The starting design is a nanobody directed at the transcription factor Pcc1 from Methanosarcinaceae. Its CDR3 runs along a strand of the target and rests side chains against the neighbouring helix, while CDR1 and CDR2 gather near one end of that helix.

Target sequence: MEATAESVFETDRAFLIYRSLMPEIETTVTERSEISLQVMGDKLTLKVIASDLISLRATMNTWLRLIQVAYEVLHTSMELQSS

Starting nanobody: EVQLVESGGGVVQPGGSLRLSCAASGFTLGRHPMYWYRQAAGIERELIASINTKGRLDYVKSVKGRFTISRDNSENTMYLQMNSLRAEDTGLYYCAKPDYVEVNIRTNEITEISYWGQGTLVTVSS

Predicted starting complex, target first:
Amino acid sequence: MEATAESVFETDRAFLIYRSLMPEIETTVTERSEISLQVMGDKLTLKVIASDLISLRATMNTWLRLIQVAYEVLHTSMELQSS
Amino acid sequence: EVQLVESGGGVVQPGGSLRLSCAASGFTLGRHPMYWYRQAAGIERELIASINTKGRLDYVKSVKGRFTISRDNSENTMYLQMNSLRAEDTGLYYCAKPDYVEVNIRTNEITEISYWGQGTLVTVSS
Repeated sequence: MEATAESVFETDRAFLIYRSLMPEIETTVTERSEISLQVMGDKLTLKVIASDLISLRATMNTWLRLIQVAYEVLHTSMELQSS
Repeated sequence: EVQLVESGGGVVQPGGSLRLSCAASGFTLGRHPMYWYRQAAGIERELIASINTKGRLDYVKSVKGRFTISRDNSENTMYLQMNSLRAEDTGLYYCAKPDYVEVNIRTNEITEISYWGQGTLVTVSS
């Protein structure tokens, strides 16, 4: 069985969020799921294909949290740079 | 048909200023997010500044407060004003139009459709 999910984030910092996730991308190892991040204009898209619903949920939750953390880090960093 | 041409690089003393230009053709510059990158010898290109379609500006910490990105839509040109230049700012400066980036996290395979200029050299030396 194959389960898929897609989440689209519309943000004017889509590319910057992608950049801040690069260290996590480079260190992530998974053999049971296909995970992709796509940036086009102001859209950041997370796509997950997993072997079952449990794996799909776990993978989605992990990466949604990482995206949220990246967004929060950018907000904090830009405030410090702006002042 | 998309072309980006950087200009304005040169040799300057520390503390000096330069203004770089990125002239665009084949597309309307103001309708796309645009980026400045630089590359020092022996280092990968690094993103330093961006301007989005709504005029939002973002800078990396090392240049914030010293560099200013702007654009002139009537000339289809983006600029980078560089003030208080330091030796570590020496490098080849590129403007870029990333159209699409996708990364497969399982394989670390990256697919990118992007347009780059040829670069303009900035040398900061005493």

Numbering is sequential along each chain, rather than by an antibody scheme. The binder's Val101, Val103 and Ile105 form backbone hydrogen bonds with target Val39, Leu37 and Ile35, respectively. Binder Tyr35 lies against target Phe15, and CDR2's Arg56 and Asp58 form salt bridges with target Asp12 and Arg13.

All structures and binding effects here are inferred by computation, not observed in experiments. Each trial makes an edit to the best nanobody so far, called the reference.

The first trial is Asn108Lys, at a CDR3 asparagine that only grazes target Ile25 and Glu26. Predicted affinity is much higher, and the variant becomes the reference. The lysine hydrogen-bonds to the backbone of target Ile25 and Thr28 and lies against Glu26. Its length probably lets the charged amine reach carbonyls left exposed at the end of the helix.

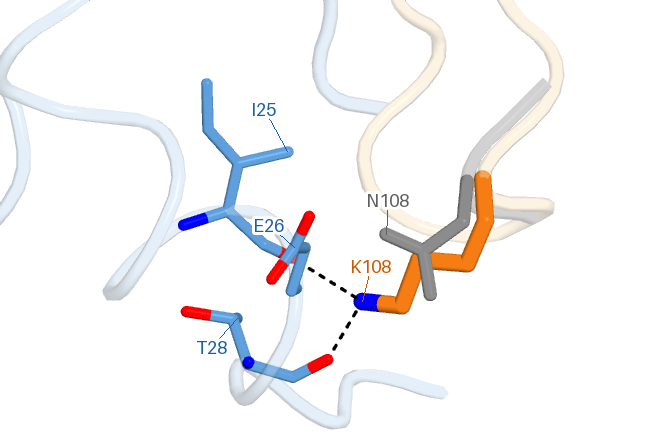
Asn108Lys with target Ile25, Glu26 and Thr28, showing the old side chain in gray, the new one in orange and target residues in blue. The close-ups each come from a single predicted structure, whose polar contacts are dashed; the description keeps to bonds found in a majority of the models.

Pro33Ser changes a CDR1 proline with no consistent target contact. The prediction is essentially unchanged, so proline stays. Serine only brushes target Asp12 and Asp42, apparently too lightly to matter.

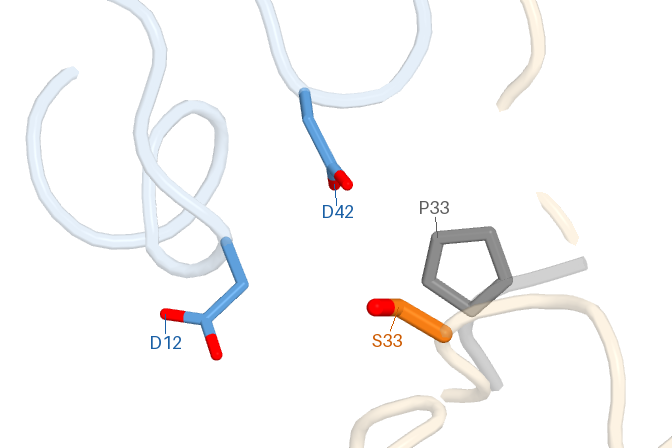
Pro33Ser with target Asp12 and Asp42.

In CDR2, Leu57Tyr replaces another residue that has no lasting hold on the target. The variant comes out level with the reference and is set aside. Tyrosine reaches target Ser83, but this is the last residue of the chain, and a potentially mobile end may offer little to grip.

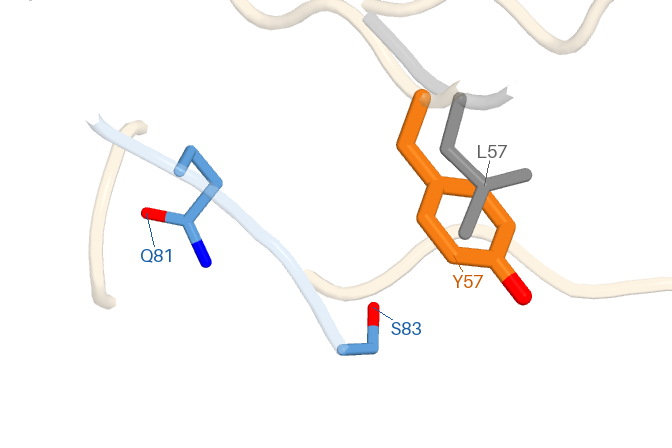
Leu57Tyr with target Gln81 and Ser83.

Pro98Tyr edits a CDR3 proline that rests against target Phe15. This variant is expected to be a far stronger binder and is carried forward. Tyrosine touches the same phenylalanine, while binder Val101 gains contact with target Val39, and binder Val103 with target Met22. A larger side chain, or release from proline's backbone constraint, may help the whole loop settle.

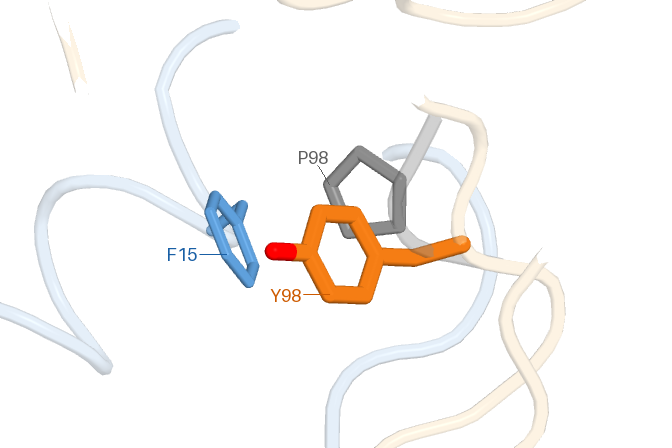
Pro98Tyr beside target Phe15.

Lys108Val exchanges the lysine that bonds to the backbone of target Ile25 and Thr28 for a short hydrophobic residue. It is predicted to bind worse, and lysine stays. Valine scarcely reaches target Ile25 and Glu26, and nearby CDR3 residues lose their contacts with target Thr28 and Thr30, although framework Lys64 picks up target Glu79. Valine's side chain cannot donate hydrogen bonds, which supports the idea that the amine matters here.

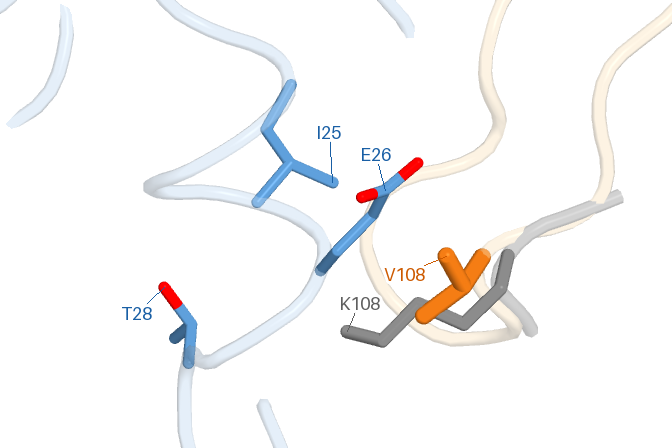
Lys108Val with target Ile25, Glu26 and Thr28.

Asn52Ser shortens a CDR2 residue that, in the reference, hydrogen-bonds to the backbone of target Asp12. The modelled interface improves, and the edit joins Lys108 and Tyr98 in the reference. Serine both hydrogen-bonds to Asp12 and nestles against it. A compact hydroxyl side chain plausibly fits this acidic loop residue more closely than an amide does.

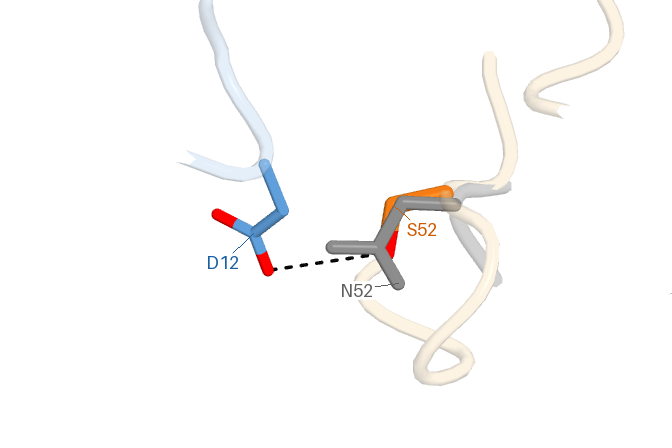
Asn52Ser beside target Asp12.

Ile105Ser puts a small polar residue where isoleucine touches target Ile25, Thr28, Ile35 and Trp63. Predicted affinity is about the same, and the reference stands. Serine keeps the backbone pairing and contact with Ile35 and adds a hydrogen bond to that residue's backbone, but the other contacts go, as do several elsewhere in CDR3. The added bond may offset the lost hydrophobic packing.

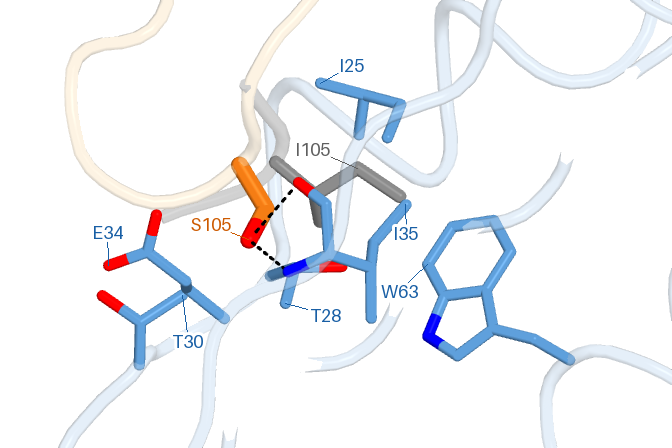
Ile105Ser with target Ile25, Thr28, Thr30, Glu34, Ile35 and Trp63.

Asp58Thr removes the charge from a residue that pairs with target Arg13 and touches Leu16 and Met78. The variant comes out neither ahead nor behind, so aspartate remains. Threonine gives up the salt bridge and contacts target Leu16, Glu79 and Leu80, with binder Leu47 and Val60 also meeting Leu80. One set of interactions seems to substitute for another.

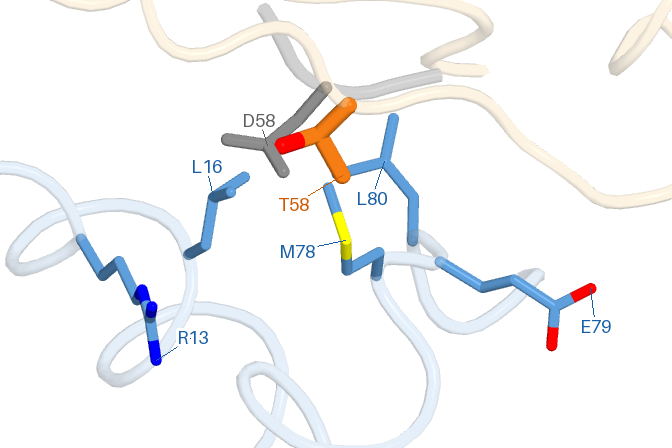
Asp58Thr with target Arg13, Leu16, Met78, Glu79 and Leu80.

Val103Phe enlarges a CDR3 side chain seated among target Tyr18, Met22 and Ile25. Predicted affinity is far lower, and valine is retained. Phenylalanine has the same neighbours and keeps the backbone bond to target Leu37, so the contacts alone do not explain the drop. The ring may be too bulky for the space between strand and helix.

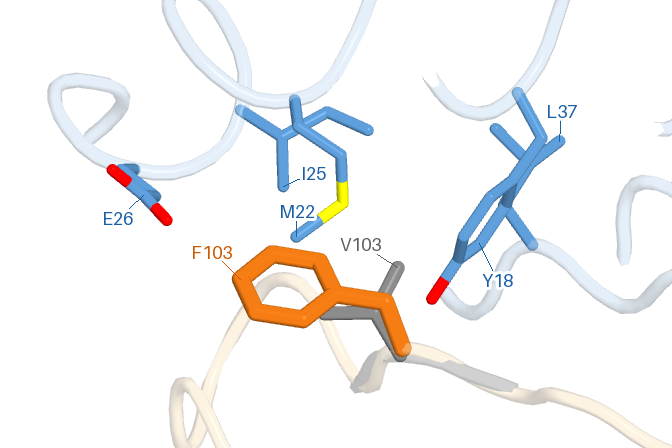
Val103Phe with target Tyr18, Met22, Ile25, Glu26 and Leu37.

Tyr100Phe takes the hydroxyl off a ring that hydrogen-bonds to target Gln38 and lies against both Gln38 and Met40. The prediction hardly moves, and the edit is not kept. Phenylalanine preserves the packing without the hydrogen bond, suggesting that the bond adds little, as is common for polar groups that water can also satisfy.

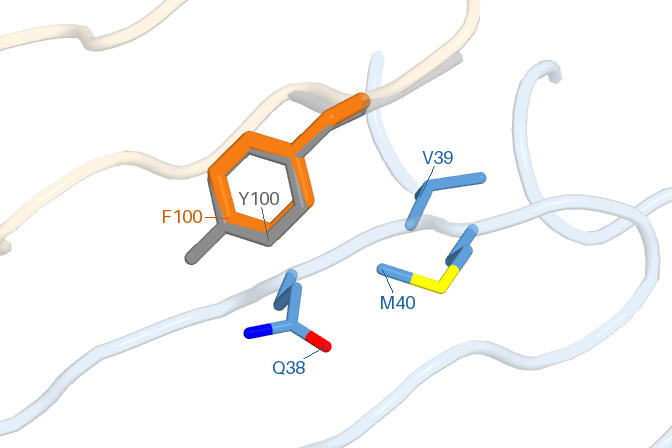
Tyr100Phe with target Gln38, Val39 and Met40.

Tyr98Ile swaps the CDR3 aromatic beside target Phe15 for a branched aliphatic residue. Predicted binding is comparable, and tyrosine stays. Isoleucine still touches Phe15, although the binder's contacts with target Arg19 and Met22 lapse. The earlier gain at this position therefore seems to require neither an aromatic ring nor the Met22 contact; a sizeable hydrophobic residue in place of proline may be enough.

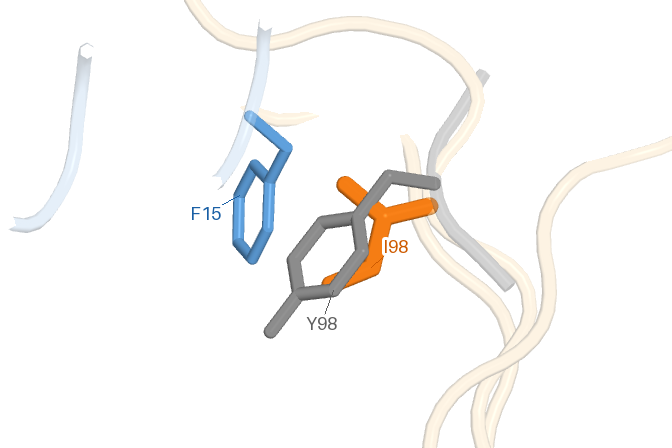
Tyr98Ile beside target Phe15.

Tyr35Met replaces the CDR1 ring that also meets target Phe15 with a flexible chain. The modelled interface deteriorates sharply, and the edit is dropped. Methionine still reaches Phe15, while contacts with target Arg19 and Met22 disappear. Those same losses were tolerated in the previous trial, so the likelier cause is the loss of tyrosine itself, perhaps its flat, rigid surface.

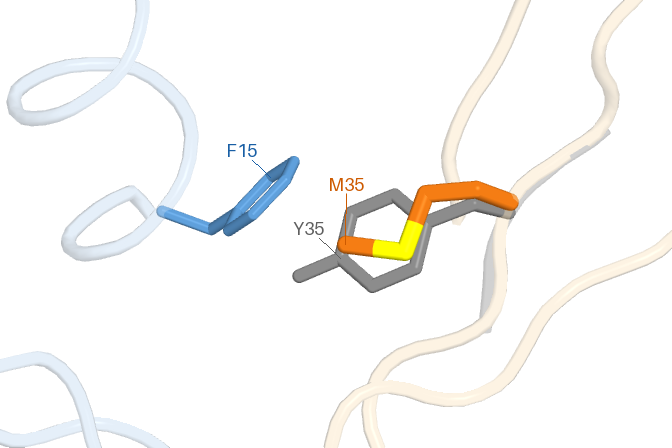
Tyr35Met beside target Phe15.

Ile105Leu moves a branch in the side chain that contacts target Ile25, Thr28, Ile35 and Trp63. It comes out behind in the prediction, leaving isoleucine in place. Leucine keeps the backbone pairing and all those neighbours but Thr28, and binder Asp58 loses touch with target Met78. Since serine was tolerated without the Thr28 contact, leucine may simply fit awkwardly while offering no extra hydrogen bond in return.

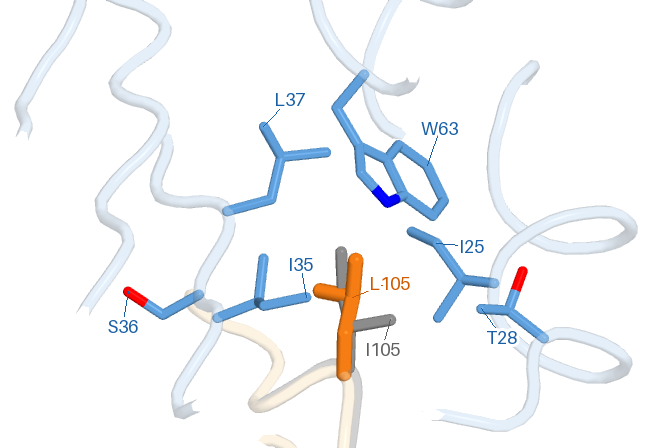
Ile105Leu with target Ile25, Thr28, Ile35, Ser36, Leu37 and Trp63.

Val101Ile adds a carbon to a residue lying against target Phe15, Tyr18 and Val39. Predicted affinity holds steady, and the reference is unchanged. Isoleucine retains both aromatic neighbours and the backbone bond to Val39, but no longer packs against that valine. Nearby, binder Val103 trades target Met22 for Leu37. The loop appears to absorb the extra bulk without profiting from it.

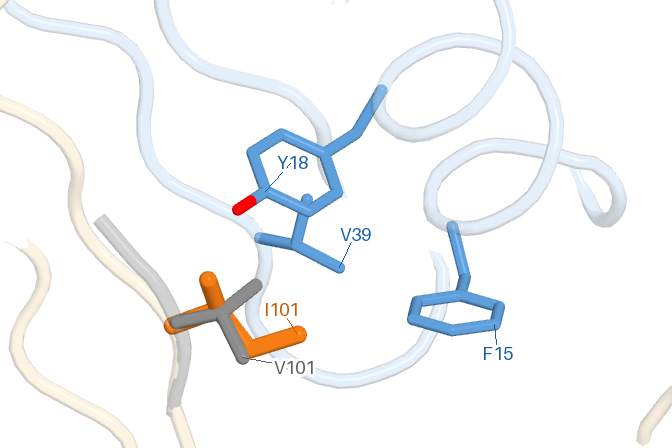
Val101Ile with target Phe15, Tyr18 and Val39.

Thr53Val substitutes a methyl for the hydroxyl of a CDR2 threonine that hydrogen-bonds to target Asp42. The two designs are predicted to bind about equally, so threonine stays. Valine makes only glancing contact with Asp42, which suggests that this hydrogen bond is dispensable.

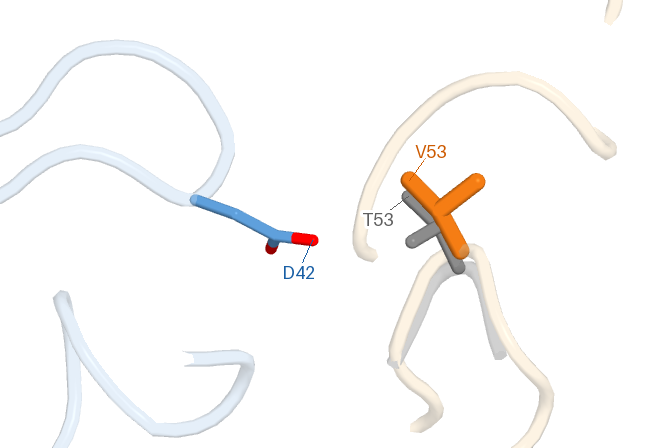
Thr53Val beside target Asp42.

Tyr35Trp places a larger aromatic where tyrosine rests on target Phe15. The variant is expected to be a weaker binder and is not adopted. Tryptophan touches target Leu16 as well as Phe15, while binder Arg56 loses its packing against target Asp12. The penalty is milder than with methionine, so a ring probably helps here, with tyrosine's size or hydroxyl suiting the site better.

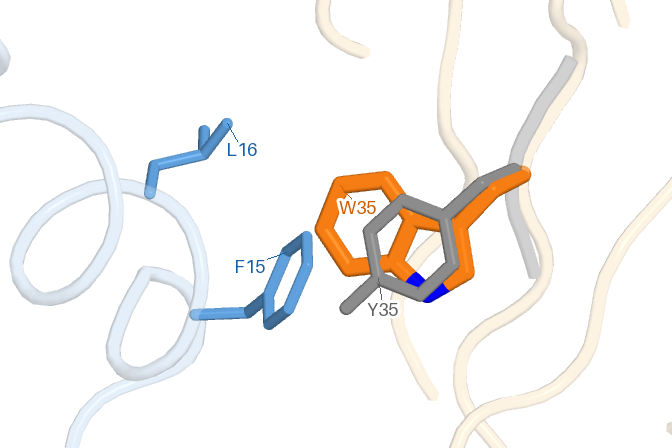
Tyr35Trp with target Phe15 and Leu16.

The best design overall carries Asn52Ser, Pro98Tyr and Asn108Lys. It is predicted to bind far better than the starting nanobody, and its interface is modelled with confidence.

Final nanobody: EVQLVESGGGVVQPGGSLRLSCAASGFTLGRHPMYWYRQAAGIERELIASISTKGRLDYVKSVKGRFTISRDNSENTMYLQMNSLRAEDTGLYYCAKYDYVEVNIRTKEITEISYWGQGTLVTVSS

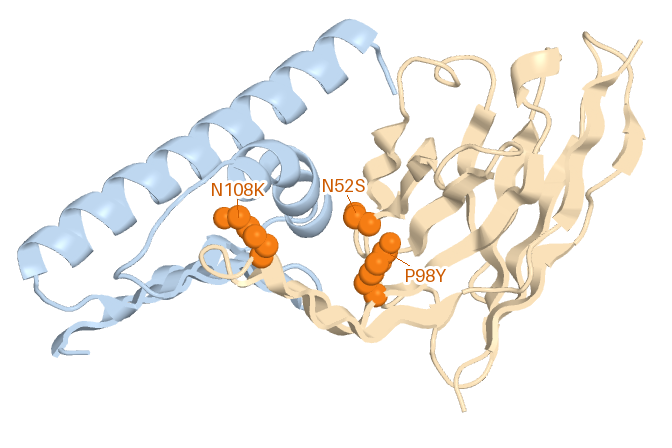
The whole final complex, with the target in pale blue, the binder in pale orange and the side chains that differ from the start as orange spheres.

Against Pcc1, the predictions favor a CDR3 that pairs with the target strand through binder positions 101, 103 and 105, with side chains sized for the adjacent hydrophobic surface. That means valine or isoleucine at 101, compact valine at 103, and isoleucine at 105, where serine is also tolerated. Around target Phe15, they favor tyrosine at binder position 35 and tyrosine or isoleucine at 98. The preferred polar residues are lysine at 108, reaching the backbone at the end of the target helix, and serine at 52, beside target Asp12.

The predictions argue against phenylalanine at binder position 103, methionine or tryptophan at 35, leucine at 105, proline at 98, and the shorter asparagine or valine at 108. The edits tried at 33, 53, 57, 58 and 100 make little difference to predicted binding, even when a hydrogen bond or salt bridge is lost, so these positions appear to leave more room for variation.